Engineer: The target is a thioredoxin family protein from Pseudomonas.

Target sequence: MSLRPVTRLDQLQALLDDCTRQRPAMVMVGSASCPPCCTMHPGVARLGSQHPQVDFHYFNVDLFEDHPQEPALTLLFQSLSLHYLPSHILLPVAGPNLVVCATSITRLIDALTEHHILRRAPFHARRPDHRLLQRHRPRPRRQLQVRRLRRVGDRAQGR

Starting binder: QVDLSQVDAKEPTLFMRAGDSPEEYKKVLKEFKKKIKELEKQGFEVYAITEGKGWLFAHIRRV

Predicted complex (target, then binder):
Amino acid sequence: MSLRPVTRLDQLQALLDDCTRQRPAMVMVGSASCPPCCTMHPGVARLGSQHPQVDFHYFNVDLFEDHPQEPALTLLFQSLSLHYLPSHILLPVAGPNLVVCATSITRLIDALTEHHILRRAPFHARRPDHRLLQRHRPRPRRQLQVRRLRRVGDRAQGR
Amino acid sequence: QVDLSQVDAKEPTLFMRAGDSPEEYKKVLKEFKKKIKELEKQGFEVYAITEGKGWLFAHIRRV
Repeated sequence: MSLRPVTRLDQLQALLDDCTRQRPAMVMVGSASCPPCCTMHPGVARLGSQHPQVDFHYFNVDLFEDHPQEPALTLLFQSLSLHYLPSHILLPVAGPNLVVCATSITRLIDALTEHHILRRAPFHARRPDHRLLQRHRPRPRRQLQVRRLRRVGDRAQGR
Repeated sequence: QVDLSQVDAKEPTLFMRAGDSPEEYKKVLKEFKKKIKELEKQGFEVYAITEGKGWLFAHIRRV
């Protein structure tokens, strides 16, 4: 099973509080009433199968409909600033836990790699099956996003 | 915050607990509308609001 279900709040809390994990992990938080969650779920399951060194989990908020622990779950989500679905709780071996809202597998893979959940692929691997990838690196300019020009609260961009 | 909406999250779903009492539900709706206004300032549009399974959902898209 490529995505392990987390069905109880104490299970989720134990994953978040684990300071001794030896394997990186991730918890996808979603709902059947969330269209991007449903669209993304098979891709995340595929990531779990492709990366057996990482523990991938799924937490379905629907299980807490009319549940006595729904208020406690809400407080936990507030403490995590988790307000959007799908959200992915990143659980690295070292460093803080993080929450990322991503609706595409490509964006999720980038976040998992940046936060040391997935290993960076070696560009010069000698496996014959990967020669095609070496020709077009996946745009090494992804960090340009943070280049804030000079950051001067310039023009209101969202008008 | 822009990172909450992320440039790659084109159609996220905002969700909040619906609450069990009419008083709490009114408070949740007030906070929900405030979040929606903030998202609209950041270039998102709410195209549907649904309620089910004890949650309020706002389905959002980048405009």

All structures and binding outcomes here are computed, and none has been measured.

Does F15→N make this a better binder?

Analyst: No, a worse one, by prediction. In the binder's first strand, F15 lies against target F77, L82, H83, Y84 and L85 and makes a backbone hydrogen bond with H83. Small, polar asparagine probably cannot fill that largely hydrophobic patch, and the mutant has no reliable pose.

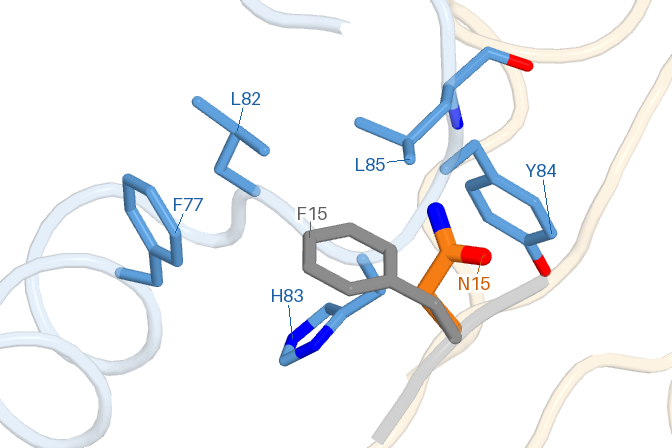
F15→N overlaid on the earlier pose, with the old side chain gray, the new one orange and target F77 and L82 to L85 blue. These views use one predicted model apiece and draw its polar contacts as dashes; the discussion ignores those that don't recur across predictions.

Engineer: Is a mutant with Q6→N, P12→M and G54→R predicted to gain or lose affinity?

Analyst: It is predicted to gain a great deal, so it becomes the incumbent. The pose shifts. Q6 only grazed target R107, whereas N6 hydrogen-bonds to the backbone of target V99 and C101. M12 keeps proline's contact with target Y84 and adds C101, while R54 forms a salt bridge with target D66. No single replacement can take the credit.

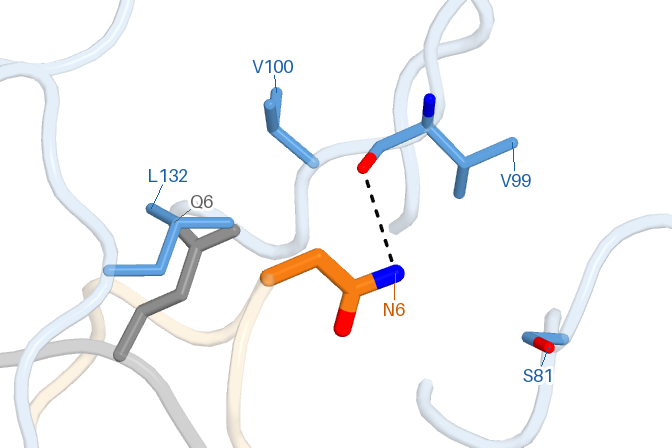
Q6→N in the new pose, near target S81, V99 and V100.

Engineer: Does L4→E weaken or strengthen the grip?

Analyst: It is predicted to weaken it. L4, in the binder's N-terminal loop, rests against target Y84, whose ring probably suits a hydrophobic partner. Glutamate meets target R142 instead, and binder N6 and V7 lose contacts as the pose moves.

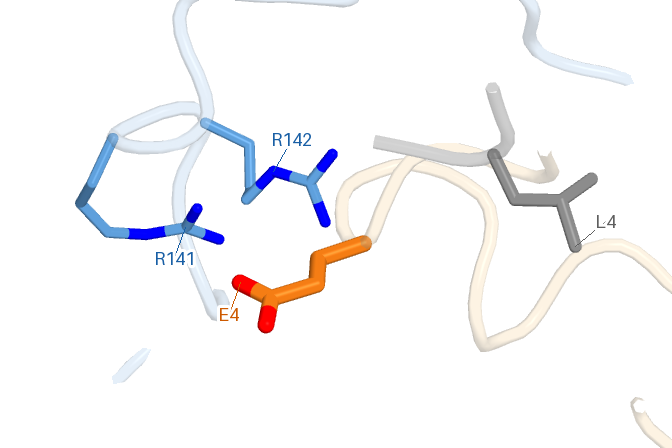
L4→E near target R141 and R142.

Engineer: Say we make L4→S, N6→K and V63→Y. Gain, loss or no real change?

Analyst: A large predicted loss. S4 gives up target Y84, K6 gives up target V99 and C101, and position 63 has no lasting contact either way. Binder D8 and M12 also leave target C101, suggesting that the loop's attachment is disrupted.

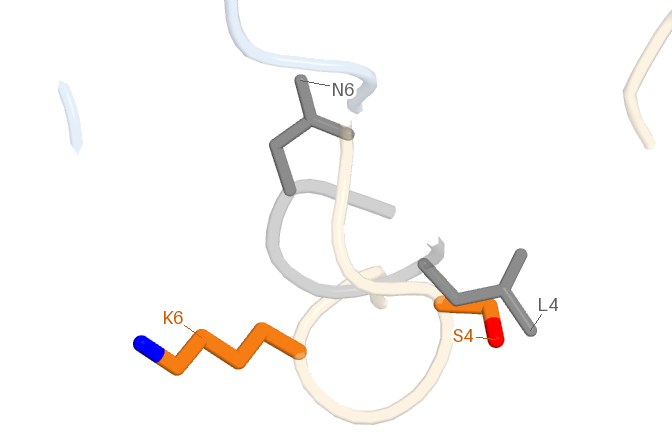
L4→S and N6→K, with no target residue close enough to draw.

Engineer: Does D3→T improve the binder?

Analyst: No, it is modelled as worse. D3 only brushes target S81 and Y84, while T3 makes a backbone hydrogen bond with target V99. That apparently comes at a price: in the shifted pose, binder N6 loses contacts with target V99 and C101, and V7 leaves target Y84.

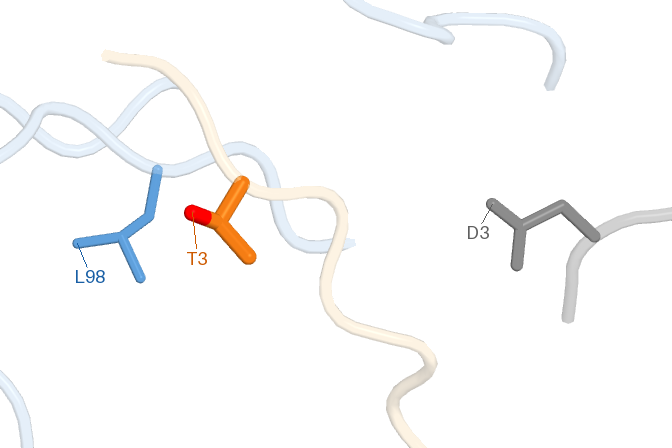
D3→T beside target L98.

Engineer: Is A9→R expected to gain or lose affinity?

Analyst: It is expected to lose a lot. The binder's loop residue A9 nestles against target C101, A102 and T103, while arginine finds no stable partner, and binder N6 and V7 lose contacts too. I infer that this close fit favors a small side chain.

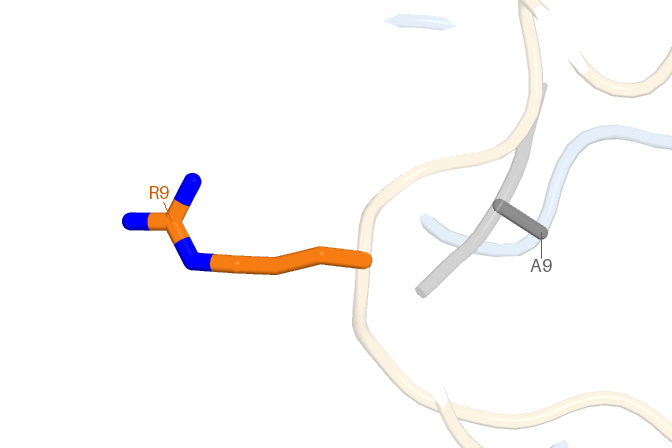
A9→R, with no target residue within drawing range.

Engineer: What do M12→S, Y25→V and H59→T do to the grip?

Analyst: They weaken it, in the prediction. S12 still touches target Y84 but misses C101, plausibly because it lacks methionine's reach. T59 keeps histidine's contact with target P35, and helix position 25 stays off the interface. Their separate effects are unresolved.

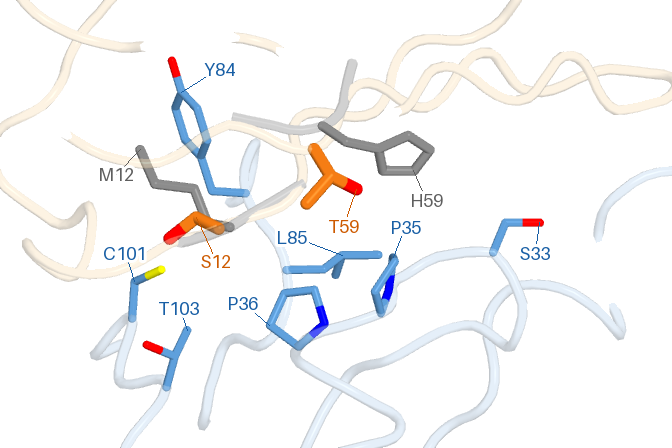
M12→S and H59→T among target S33, P35, Y84 and C101.

Engineer: Suppose we introduce R17→I, E40→Q and E51→K. Gain or loss?

Analyst: A computed loss. I17 touches target E70 and T74 but cannot keep arginine's salt bridge with E70. Binder R54 picks up a bridge to it, so lost charge pairing is an incomplete explanation. Positions 40 and 51 have no lasting target contact before or after.

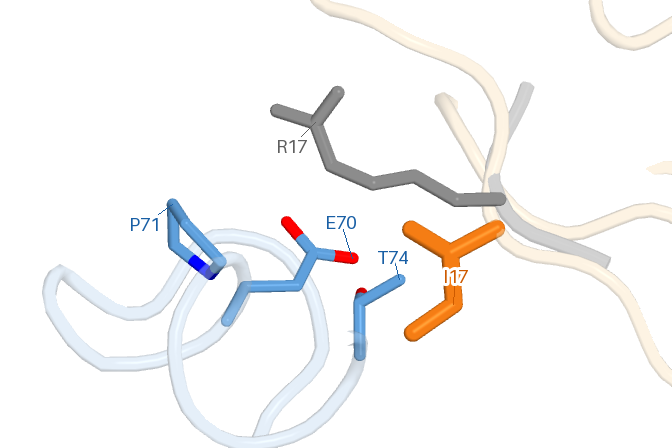
R17→I beside target E70, P71 and T74.

Engineer: Do N6→H, I49→M and R62→M make a better binder?

Analyst: No, a worse one is predicted. H6 leans on target V100 and lacks asparagine's hydrogen bonds to V99 and C101. Neither methionine engages the target, so position 6 is the natural suspect, though it is not isolated.

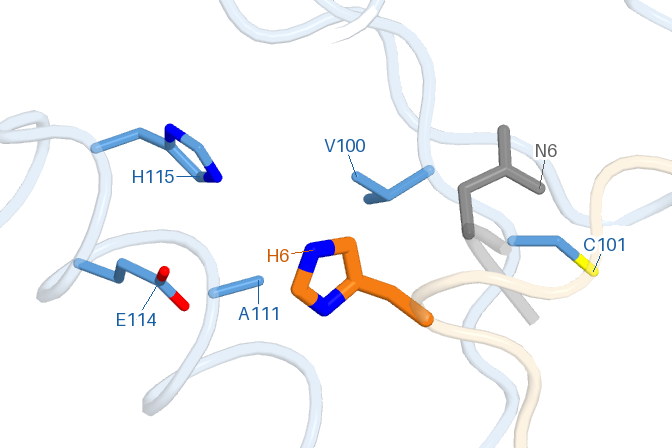
N6→H near target V100, C101 and H115.

Engineer: Is T13→S predicted to gain or lose affinity?

Analyst: It is predicted to gain, and this mutant is the new incumbent. Like threonine, serine touches target C34 and pairs its backbone with target L85. Dropping a methyl group may let the strand settle differently: binder F57 gains target S31, and H59 hydrogen-bonds to the backbone of target S33.

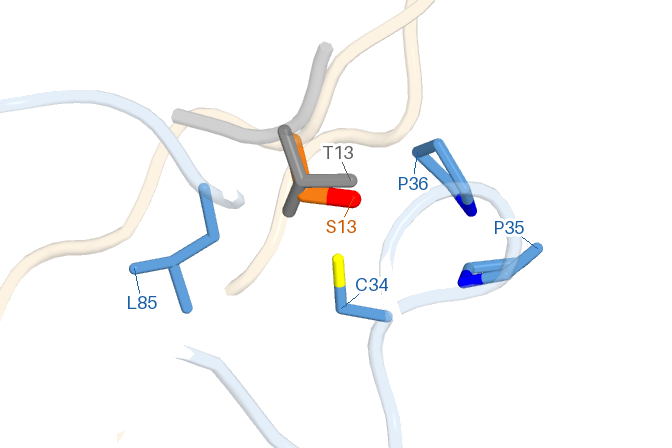
T13→S beside target C34, P35, P36 and L85.

Engineer: Do K10→D, L14→F and K53→A tighten or loosen the grip?

Analyst: They are predicted to tighten it, and all are carried forward. D10 puts a negative charge near target R107, where lysine's charge was probably less suitable. The broader F14 adds target H83 to leucine's contact with Y84. A53 keeps target E65 but loses the salt bridge to D66. Binder D3 also gains a hydrogen bond to target Y84. Which replacement matters most is unclear.

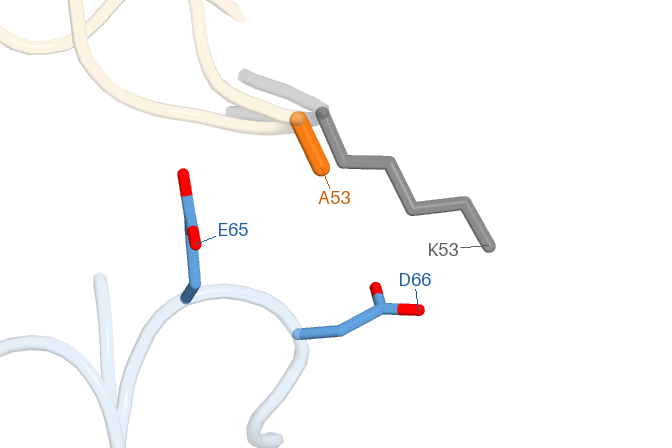
K53→A beside target E65 and D66.

Engineer: Say we put in V2→F, A9→L and F15→I. Which way does binding go?

Analyst: Sharply down, by prediction. F2 loses valine's faint touch on target Y84, and L9 merely skims target T103. I15 keeps the backbone bond to target H83 but no longer contacts F77, L82 or Y84. Hydrophobicity alone seems insufficient at 15, though the other replacements may share the blame.

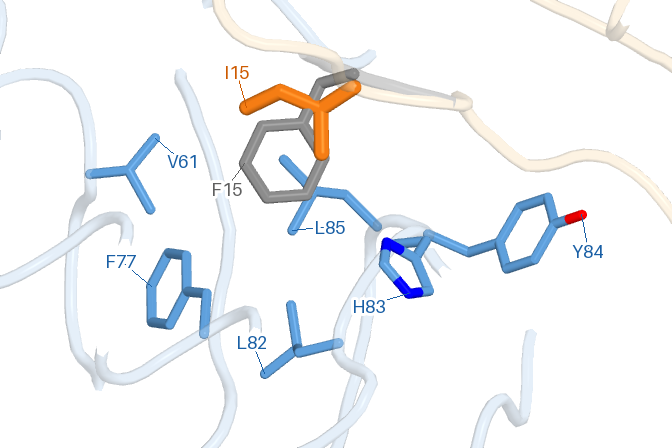
F15→I amid target V61, F77 and L82 to L85.

Engineer: Does D8→Y give a better binder?

Analyst: No, a much worse one, as modelled. Tyrosine retains the loop's backbone bond with target C101 and touches V100, but forfeits aspartate's salt bridge with target R107. With the pose otherwise similar, that charge pair looks important.

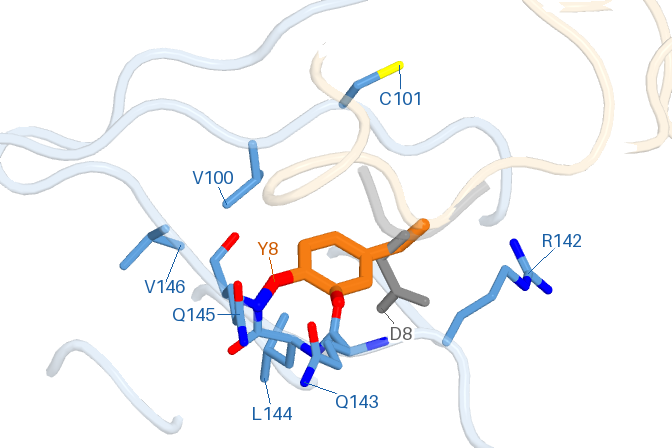
D8→Y near target V100, C101 and R142 to V146.

Engineer: Are D3→E, D8→T and Y47→E expected to gain or lose affinity?

Analyst: They are expected to lose heavily, and no trustworthy pose emerges. In the incumbent, D3 hydrogen-bonds to target Y84, D8 pairs with target R107, and Y47 grazes target P35 and P36. Removing the charge at 8 again is a plausible cause, but there are no new contacts to check.

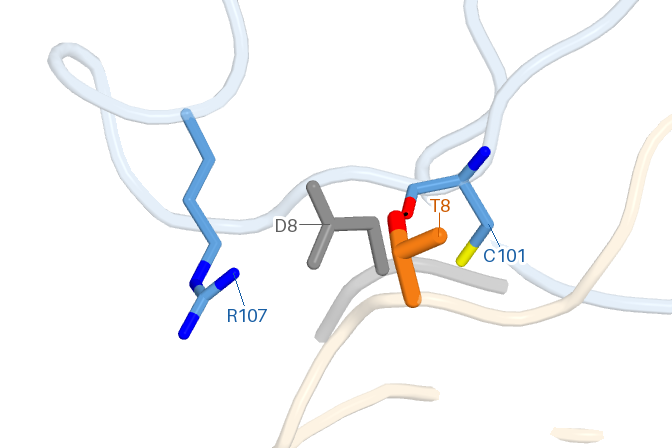
D8→T beside target C101 and R107.

Engineer: Do A9→D, E11→S and R54→V strengthen or weaken the grip?

Analyst: They weaken it greatly, in the prediction. D9 gains hydrogen bonds to target T103 and a salt bridge with R107, yet leaves C101. S11 loses target P36, and V54 loses the bridge to target D66. Binder D3 and N6 also lose bonds, so the new polar contacts may come at the expense of the loop's fit.

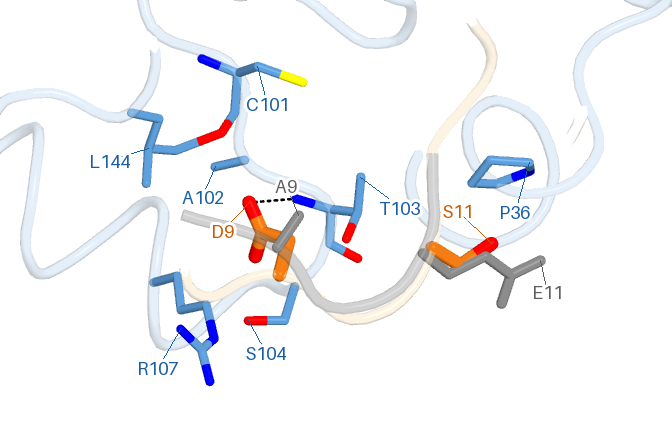
A9→D and E11→S among target P36, C101, T103 and R107.

Engineer: Suppose we combine A9→R, F15→I and G52→P. Gain or loss?

Analyst: A large computed loss. R9 reaches target T39, T103 and S104 but abandons C101 and A102. I15 again misses target F77, L82 and Y84, while P52, like glycine, hardly meets the target. Binder W55 moves against target F77, apparently without compensating.

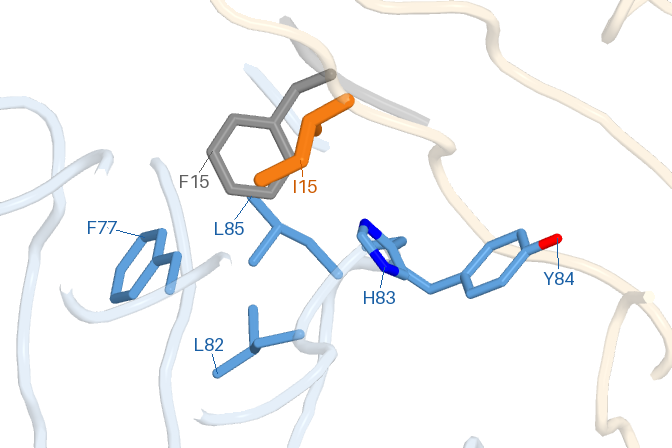
F15→I beside target F77 and L82 to L85.

Engineer: Does R54→G make a better binder?

Analyst: Yes, by prediction, and it becomes the incumbent. Restoring glycine removes the salt bridge with target D66 and most contact with E65. However, binder A53 now meets target D62, and W55 hydrogen-bonds to the backbone of target V61. Glycine may let this loop turn more comfortably. The earlier gain that included arginine may therefore have come from N6, M12 or both.

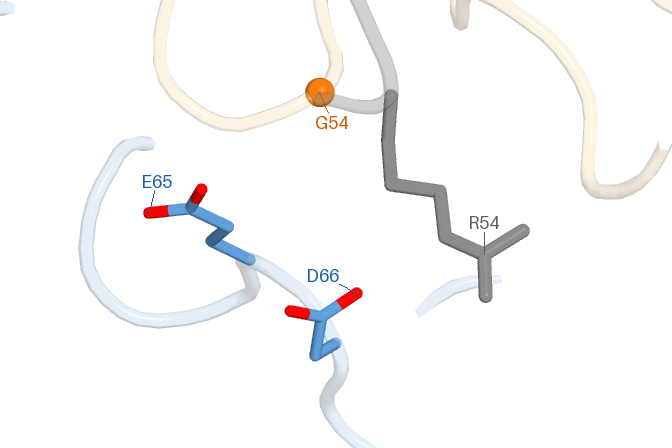
R54→G near target E65 and D66.

Engineer: Which design is best overall?

Analyst: This incumbent, carrying Q6→N, K10→D, P12→M, T13→S, L14→F and K53→A. It is predicted to bind far better than the start, with a confidently modelled interface.

Final binder: QVDLSNVDADEMSFFMRAGDSPEEYKKVLKEFKKKIKELEKQGFEVYAITEGAGWLFAHIRRV

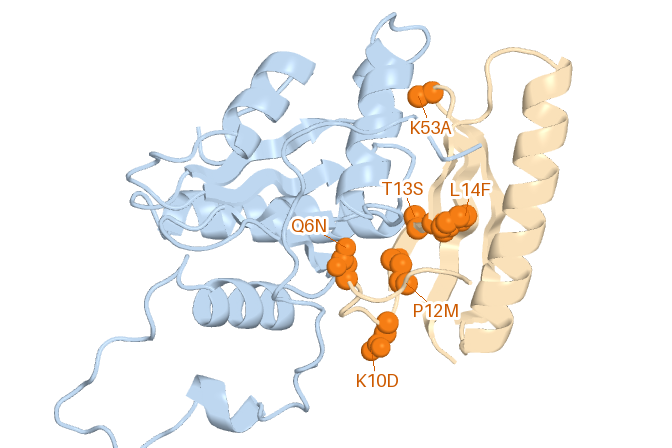
The final complex, with the target pale blue, the binder pale orange and side chains that differ from the start as orange spheres.

Engineer: What does this target want from a binder?

Analyst: The predictions favor a strand whose backbone pairs with target H83 and L85 through binder positions 15 and 13. It carries phenylalanine at 15 for the patch around target F77, and serine in preference to threonine at 13. M12 and F14 add hydrophobic contact with target Y84, though both arrived with other replacements.

In the preceding loop, they favor D3 and hydrophobic L4 at target Y84, N6 along V99 and C101, and small A9 against C101 to T103. Target R107 calls for negative charge, supplied by D8 and supported in the final design by D10. Elsewhere, binder R17 pairs with target E70, and flexible G54 sits beside W55, which lies against target V61 and L73.

They argue against enlarging position 9, removing the charge at 8 or the ring at 15, and adding contacts that displace the N-terminal loop. An extra salt bridge is not enough if the surrounding fit suffers.